The binder covers a patch of mixed charge on Phospholipase D from Pseudomonadota, where loops carrying both acidic and basic side chains lie beside exposed stretches of helix. Enzymes of this family cut a phosphodiester bond in phospholipids. Structures and outcomes alike are computed: each effect is a structure prediction model's rating of the interface, and no experiment has confirmed any of them.

Target, Phospholipase D: MSRIRIVSLAVALAISPACQAAPGVQVGFSPEGSARALVLKVIGEARHSIQILAYAFQAQDIMDALVEAKRRGAEVRVVVDKDRNTGKASRAAMDFVTRNGVELRTNDRFHLHHDKTIIVDGVTVQTGSFNFAPSAETKNSENVVVIRDMPEVAAQYRAHWQSRWDGGVPYRGR

Starting design, a 70-residue minibinder: MFNFRRKRATPEEMKEAVEFAMKALKLLDSGGDPDKIMVLMEQVGDITDVMLDDSVARLLELIARELSGQ

In silico complex, binder last:
């Protein structure tokens, strides 16, 4: 006398919503450490491209992150203020990144090339007060904002970056 | 973050800091752009930020304050 009816519905259609990175805003501050962490995180996430506008350009941990992004196959292009980056620390940073395939230009076409901006993969922008220098990491009061996954905002920053790149002079390091 | 500071600037660091300070002074004396003077003084600061309680660093800071009109 068999009583067992086993009806196995073997097919559960798990229709998961597509997991998409949502547009968002993150913030970080110095000297507490969250600004530095967020700057390094944004660089570390790059898969295709990084464009940078910089004033002071010196911090070794950031330079290491840029070179690592280049080694992962990202295109990395940087524009820095000419007169702010004439000291040995800045020149060492610029020589290091250019020796490792980062394209760098200096710009002196403005009173100050005073931007502190990173554009990642054409969709993410990091900006704020944070110079890419040790004092911004650990000493100064700084703010960083990251605007994620907003191509229309990133496109406006990319056009701004392009105008400063086009006016820049290629840096020839060693 | 662990910050290593030296007690004293190296001769090379001292020379670099003085060179920036002298450029800033020359620019000030010629009635130059205050923001360009500031850019030069910030590069003095890049060097003095790694010094810990050093009389040379204090002297360079006094020079920088004088150049800024403090």
């Amino acid at each position: 006398m068999s009583r067992i009816r086993i009806v196995s519905l073997a097919v559960a259609l798990a229709i998961s919503p597509a997991c998409q990175a949502a547009p968002g805003v993150q913030v970080g501050f110095s000297p507490e450490g969250s600004a530095r962490a967020l700057v390094l995180k944004v660089i570390g996430e790059a898969r295709h491209s990084i464009q940078i506008l910089a004033y002071a350009f010196q911090a070794q941990d950031i330079m290491d992150a840029l070179v690592e992004a280049k080694r992962r196959g990202a295109e990395v292009r940087v524009v820095v203020d000419k007169d702010r980056n004439t000291g040995k620390a800045s020149r060492a940073a610029m020589d290091f990144v250019t020796r490792n395939g980062v394209e760098l230009r200096t710009n002196d076409r403005f009173h100050l090339h005073h931007d502190k901006t990173i554009i990642v993969d054409g969709v993410t922008v990091q900006t704020g007060s944070f110079n890419f220098a040790p004092s911004a990491e650990t000493k100064n009061s700084e703010n960083v904002v990251v605007i994620r996954d907003m191509p229309e905002v990133a496109a406006q920053y990319r056009a701004h970056w392009q105008s400063r790149w086009d006016g820049g002079v290629p840096y020839r390091g060693r | 973050m662990f910050n290593f500071r030296r007690k004293r600037a190296t001769p090379e660091e001292m020379k670099e800091a003085v060179e920036f300070a002298m450029k800033a002074l020359k620019l000030l004396d010629s009635g130059g752009d205050p923001d360009k003077i500031m850019v030069l003084m910030e590069q003095v600061g890049d060097i003095t930020d790694v010094m810990l309680d050093d009389s040379v660093a204090r002297l360079l800071e006094l020079i920088a304050r004088e150049l800024s009109g403090q």

In the starting model, the binder's helix 2 does most of the work. Its Asp35 hydrogen-bonds to target His111, Lys36 pairs with target Asp83, and Glu42 and Asp46 both form salt bridges with target Arg84. Gln43 hydrogen-bonds to the target loop at Asp83, Thr86 and Gly87, while Asp49 pairs with target Lys139. From helix 1, Glu16 reaches target Lys88 and Phe20 rests against target Gly87.

## Ile37 to Val

The first mutation trims a side chain on helix 2 of the binder. Ile37 has no steady contact with the target. The variant is predicted to improve binding and becomes the running best. Val37 does not touch the target either, so the contacts leave the gain unexplained.

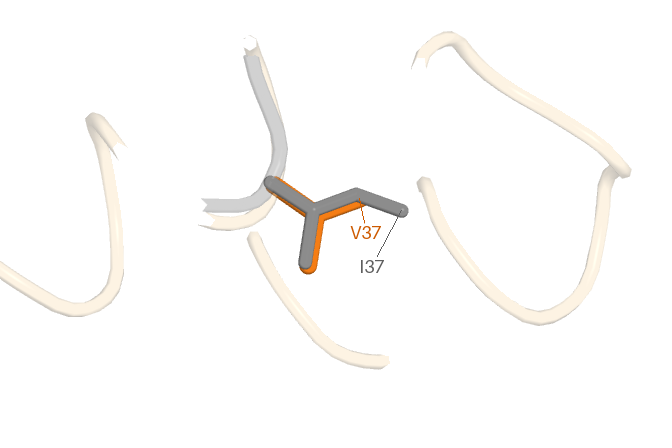
Ile37 to Val on the binder, with the old side chain in gray and the new one in orange; no target residue is close enough to be drawn. Dashes in these pictures mark polar contacts in a single prediction; only those that persist from model to model count as bonds in the text.

## Glu16 to Ile

Glu16, on helix 1, lies against target Lys88 and its side chain hydrogen-bonds to that residue's backbone. Replacing it with isoleucine is predicted to impair binding severely, and the running best stays as it was. The model gives no dependable placement for Ile16, so its contacts cannot be read. A likely reason is that a greasy side chain can neither make that hydrogen bond nor offer a negative charge near a lysine.

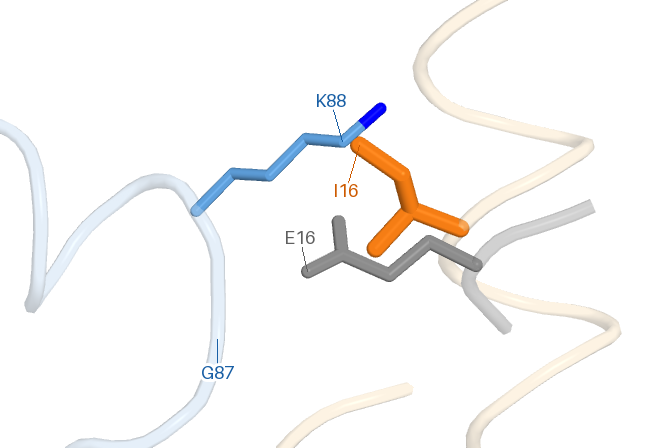
Glu16 to Ile, the variant laid onto the earlier design's pose, with target residues Gly87 and Lys88.

## Ser55 to Asp

This mutation adds a negative charge on helix 3 of the binder, at a position with no steady target contact. Binding is predicted to improve, and the variant is the new running best. Asp55 makes no steady contact itself, and binder Phe2 loses its touch on target Pro31. Nothing in the contacts accounts for the gain.

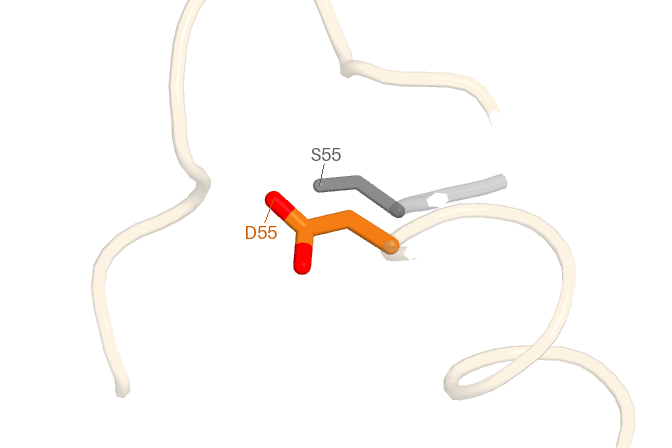
Ser55 to Asp on the binder; no target residue is close enough to be drawn.

## Phe4 to Tyr

Phe4 sits in the loop ahead of helix 1 and rests against target Lys139. With tyrosine there, predicted binding is about the same, and the mutation is not carried forward. Tyr4 has no steady contact with the target. The touch on Lys139 probably contributes little, since losing it costs almost nothing.

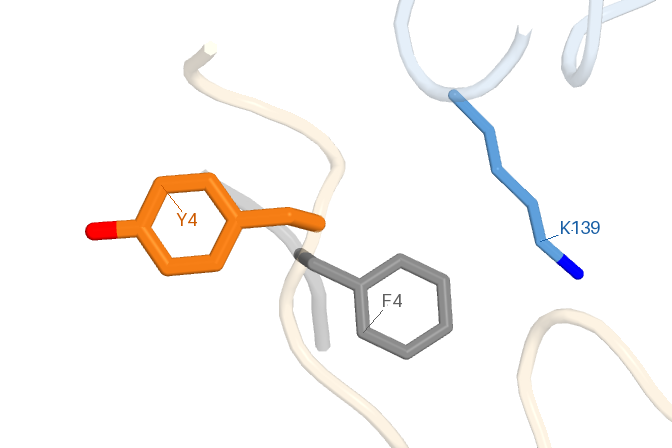
Phe4 to Tyr, with target residue Lys139.

## Asp49 to Phe

On helix 2, Asp49 lies against target Lys139 and forms a salt bridge with it. The variant with phenylalanine is predicted to impair binding by a large margin, so the running best is kept. Phe49 does find a surface, lying against target Pro134, Ser135 and Lys139. Meanwhile binder Phe4 loses its contact with Lys139, and Asp33 loses a hydrogen bond to target His111. In this sequence, the new aromatic contact may not repay the lost charge pairing.

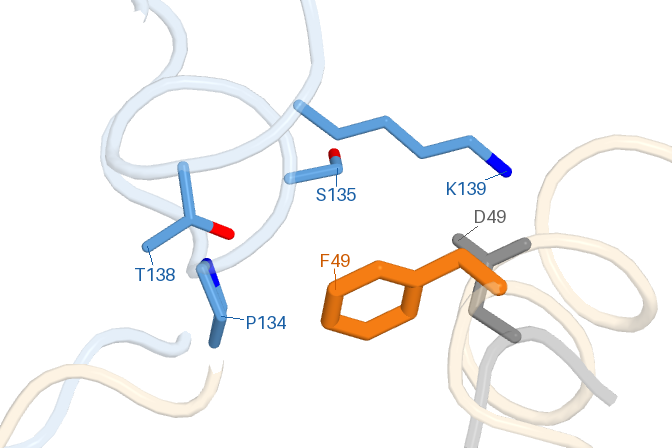
Asp49 to Phe, with target residues Pro134, Ser135, Thr138 and Lys139.

## Glu42 to Leu

Glu42, on helix 2, touches two target residues at once: it hydrogen-bonds to Tyr55 and forms a salt bridge with Arg84. Leucine here is predicted to impair binding badly, and the mutation is dropped. No reliable position emerges for Leu42. The probable cause is chemical: leucine has neither the charge to pair with arginine nor a polar group for the tyrosine.

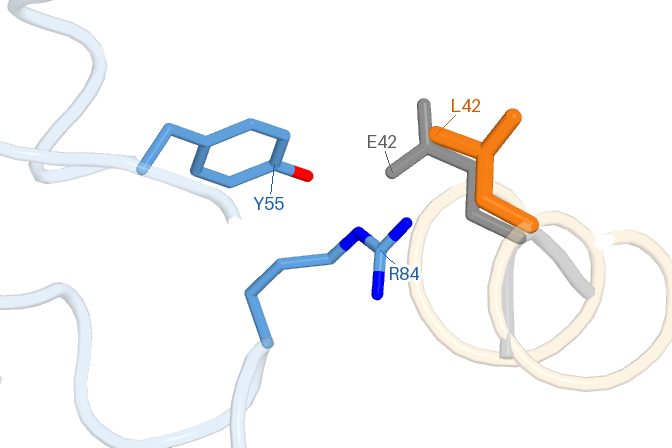
Glu42 to Leu, the variant laid onto the earlier design's pose, with target residues Tyr55 and Arg84.

## Phe2 to Tyr, Asn3 to Ser, Asp49 to Phe

Three mutations come together. Phe2 and Asn3, in the binder's leading loop, have no steady target contact, while Asp49 again holds its salt bridge with target Lys139. The combination is predicted to impair binding, and the running best stands. Tyr2 now lies against target Arg36 and Thr138, Ser3 only grazes Thr138, and Phe49 covers Pro134, Ser135 and Lys139. The lost charge pairing with Lys139 may again weigh against the added contacts, though the three effects cannot be separated.

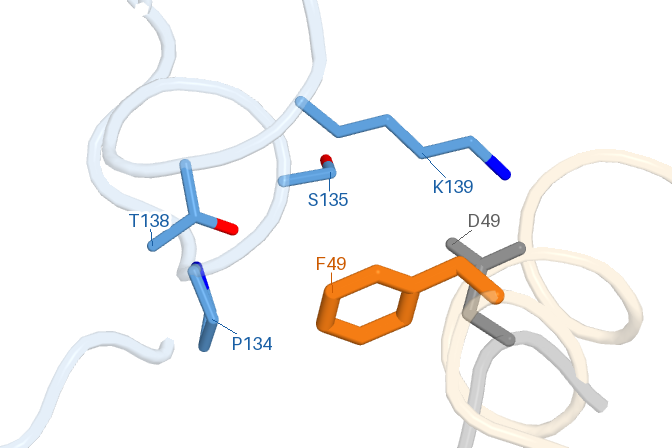
Asp49 to Phe in the triple variant, with target residues Pro134, Ser135, Thr138 and Lys139.

## Phe2 to Tyr, Ser30 to Ala, Asp49 to Phe

Here the loop and helix 2 mutations are joined by one at the binder's Ser30, on helix 1. Neither Phe2 nor Ser30 has a steady target contact; Asp49 has its salt bridge with target Lys139. This variant too is predicted to impair binding, and it is set aside. Tyr2 settles against target Pro31 and Glu32, Ala30 touches nothing steadily, and Phe49 meets Pro134, Ser135 and Lys139. More contact does not mean a better prediction here, and no single mutation can be blamed.

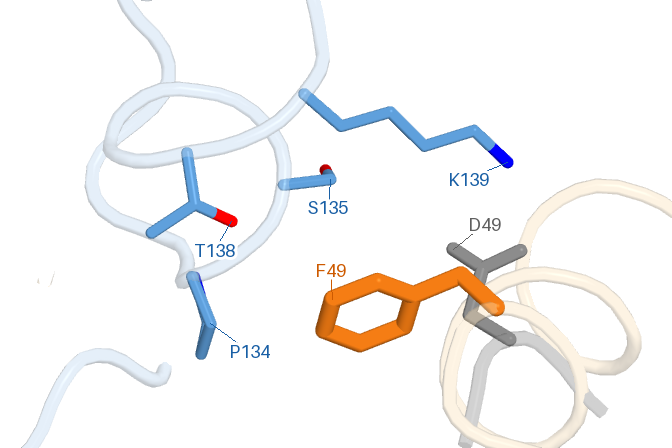
Asp49 to Phe in the variant that also carries Phe2 to Tyr and Ser30 to Ala, with target residues Pro134, Ser135, Thr138 and Lys139.

## Lys36 to His

Lys36, on helix 2, forms a salt bridge with target Asp83, and its side chain hydrogen-bonds to the backbone of target His111. Histidine in its place is predicted to impair binding strongly, leaving the running best unchanged. His36 keeps the hydrogen bond to the His111 backbone but not the salt bridge. That points to the charge pairing as the likely loss, since histidine is shorter than lysine and often uncharged.

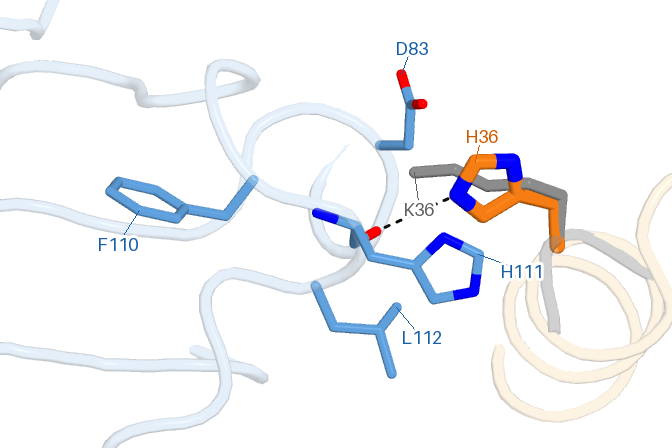
Lys36 to His, with target residues Asp83, Phe110, His111 and Leu112.

## Phe20 to Val

Phe20 extends from helix 1 to rest against target Gly87. Cutting it back to valine is predicted to impair binding by a large margin, and the mutation is not kept. Val20 has no steady target contact. Elsewhere, Asp33 loses its hydrogen bond to target His111, and Gln43 loses its contact with Arg84 and a hydrogen bond to the backbone of Thr86. Valine is probably too small to fill the space of the aromatic ring.

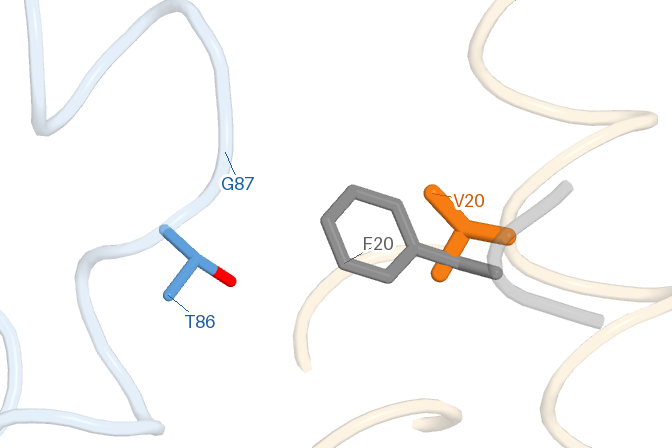
Phe20 to Val, with target residues Thr86 and Gly87.

## Phe4 to Pro, Glu12 to Gln, Glu42 to Ser

This variant changes the leading loop and both helices that face the target. Phe4 rests against target Lys139, Glu12 just brushes Lys88, and Glu42 hydrogen-bonds to Tyr55 and pairs with Arg84. Together, the mutations are predicted to impair binding severely, so the running best remains. None of the three new residues is placed reliably. Serine's lack of charge opposite Arg84 is a plausible contributor, but the shares of the three mutations are unknown.

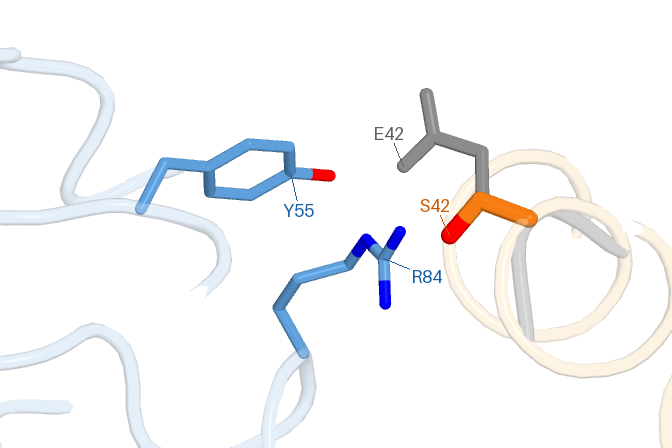
Glu42 to Ser, the variant laid onto the earlier design's pose, with target residues Tyr55 and Arg84.

## Asp46 to Leu

Asp46, on helix 2, hydrogen-bonds to target Gln58 and forms a salt bridge with target Arg84. A leucine here is predicted to impair binding greatly, and the running best does not change. Leu46 has no trustworthy placement. As an uncharged, nonpolar side chain it can replace neither interaction, which is the likeliest reason for the drop.

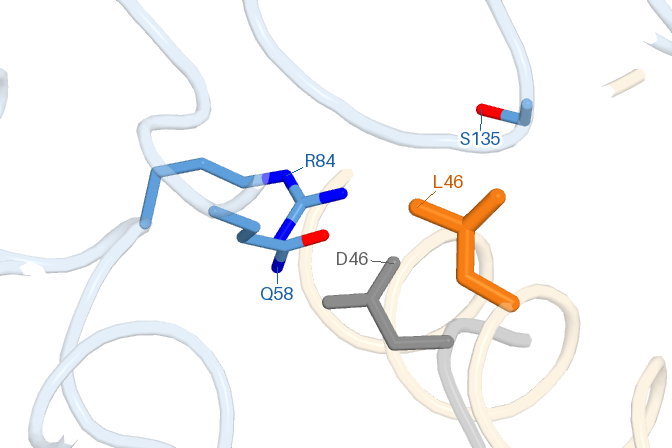
Asp46 to Leu, the variant laid onto the earlier design's pose, with target residues Gln58, Arg84 and Ser135.

## Phe4 to Leu

The loop residue Phe4, still resting against target Lys139, is now exchanged for a smaller nonpolar side chain. Predicted binding hardly moves, and the mutation is not carried forward. Leu4 makes no steady target contact. As with tyrosine at this position, the lost touch on Lys139 seems to matter little by itself.

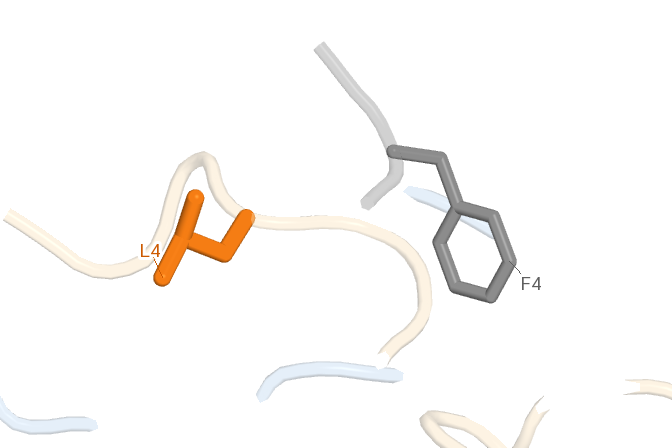
Phe4 to Leu, the old binder laid onto the new pose; no target residue is close enough to be drawn.

## Phe4 to His

The same loop position, with the same contact to target Lys139, now receives a polar ring. The variant is predicted to bind about as well as the running best, which is retained. His4 has no steady contact, although the backbone of binder Asp49 gains a hydrogen bond to Lys139. Position 4 appears tolerant of side chains that differ in size and polarity.

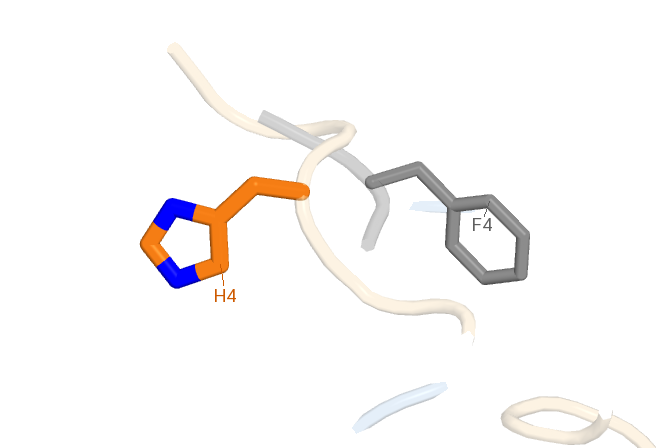
Phe4 to His, the old binder laid onto the new pose; no target residue is close enough to be drawn.

## Asp46 to Met

Asp46 and its two partners, target Gln58 and Arg84, are tested with a longer, flexible nonpolar side chain. Methionine is predicted to impair binding heavily, and the mutation is discarded. The model does not place Met46 reliably. The missing negative charge opposite Arg84 is again the simplest explanation, as it is for leucine.

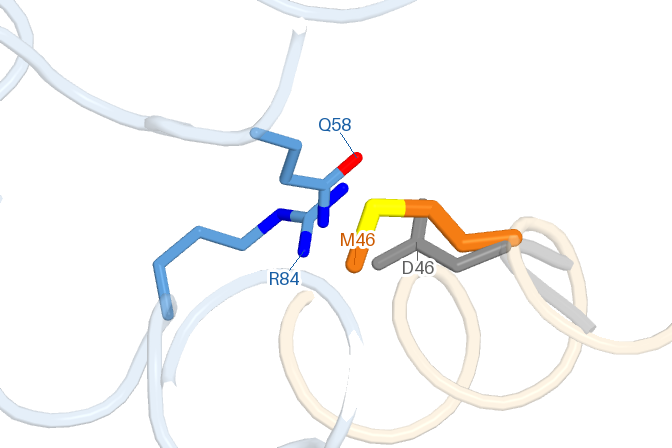
Asp46 to Met, the variant laid onto the earlier design's pose, with target residues Gln58 and Arg84.

## Phe20 to Leu, Gln43 to Trp, Asp46 to Gln

Three contact residues change at once. Phe20 rests against target Gly87; Gln43 hydrogen-bonds to Thr86 and to the backbone of Asp83, Thr86 and Gly87; Asp46 reaches Gln58 and Arg84. The outcome is a large predicted impairment of binding, and the running best holds. None of the new side chains has a dependable position. Tryptophan lacks glutamine's amide and glutamine lacks aspartate's charge, so both could contribute, but the variant cannot say how much.

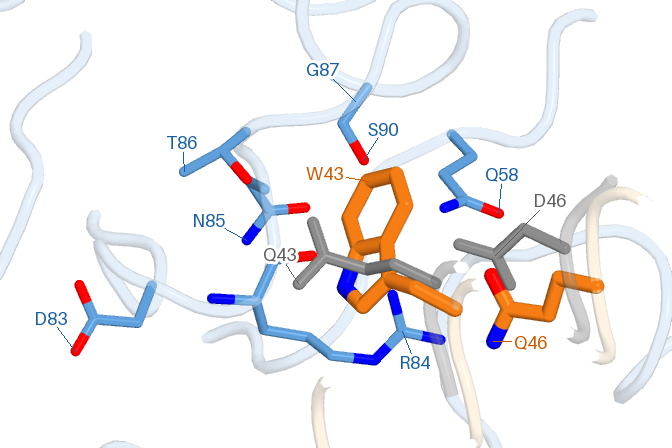
Gln43 to Trp and Asp46 to Gln, the variant laid onto the earlier design's pose, with target residues Gln58, Asp83, Arg84, Asn85, Thr86, Gly87 and Ser90.

## Asn3 to Ser, Phe4 to Tyr, Asp49 to Phe

Two loop mutations accompany one on helix 2. Asn3 has no steady contact, Phe4 rests against target Lys139, and Asp49 forms its salt bridge with the same lysine. This combination is predicted to improve binding and becomes the running best. Tyr4 now lies against target Pro134, Glu137 and Thr138 and hydrogen-bonds to Glu137. Phe49 covers Pro134, Ser135 and Lys139, Ser3 grazes Thr138, and binder Phe2 gains contact with Arg36, while Asp33 loses its hydrogen bond to His111. Tyrosine's mix of ring and hydroxyl may suit this partly polar helix, though the gain belongs to the set.

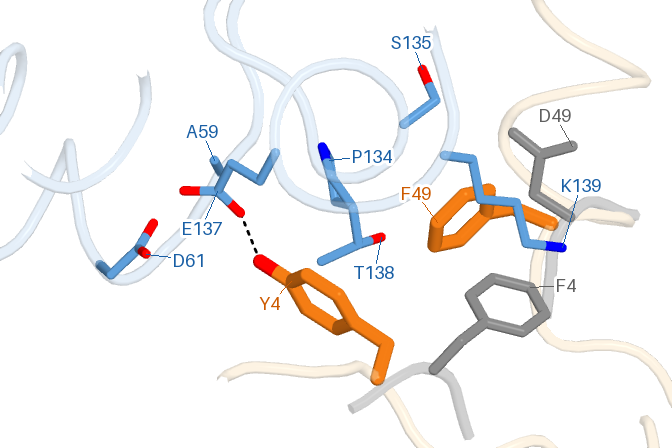
Phe4 to Tyr and Asp49 to Phe, the old binder laid onto the new pose, with target residues Ala59, Asp61, Pro134, Ser135, Glu137, Thr138 and Lys139.

## Phe2 to Tyr

In the running best, the loop residue Phe2 lies against target Arg36 and Thr138. Adding a hydroxyl by changing it to tyrosine is predicted to impair binding by a wide margin, and the mutation is rejected. Tyr2 keeps both contacts and adds Glu137, but neighboring Tyr4 loses its contact with Pro134 and its hydrogen bond to Glu137. The larger, more polar residue may be disturbing Tyr4.

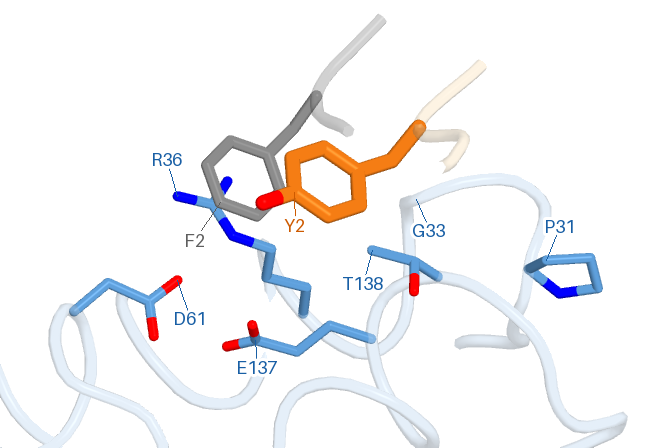
Phe2 to Tyr, with target residues Pro31, Gly33, Arg36, Asp61, Glu137 and Thr138.

## The overall best

The best design is the variant that introduced Ser3, Tyr4 and Phe49 together, on top of Val37 and Asp55. Its binding is predicted to be far better than that of the starting design.

Final design: MFSYRRKRATPEEMKEAVEFAMKALKLLDSGGDPDKVMVLMEQVGDITFVMLDDDVARLLELIARELSGQ

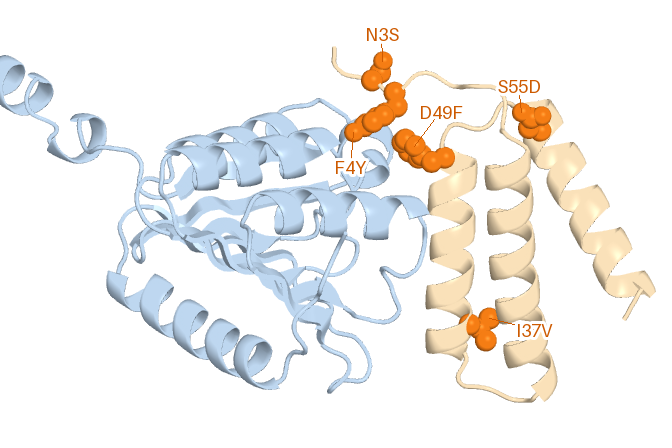
The whole final complex, target in pale blue and binder in pale orange, with the side chains that differ from the start shown as orange spheres.

## What this target wants from a binder

The predictions favor a helix that answers the target's charges one by one. Opposite target Arg84, they favor acids at binder positions 42 and 46. Every replacement tried there fares much worse, although Ser42 and Gln46 were tested only alongside other mutations. Position 36 favors a lysine facing Asp83, and position 16 a glutamate at Lys88. Gln43 suits the loop from Asp83 to Gly87, but its only replacement came in a group, so its own weight is uncertain. Asp35, at His111, was never varied.

Position 20 favors a full aromatic ring against Gly87: valine alone is predicted to be much worse, and leucine appears only in a poor combination.

Around Pro134 to Lys139, context decides. Phe49 is predicted to hurt on its own, yet it belongs to the best set when Tyr4 and Ser3 are present. Tyr4 alone changes little. Position 2 favors phenylalanine in the final design, while tyrosine there appears only in variants that fare worse.

The predictions advise against nonpolar side chains where a charge is being answered, against trimming Phe20, and against judging a mutation by added contacts alone. Val37 and Asp55 are a reminder that some predicted gains arise away from the interface, for reasons the contacts do not show.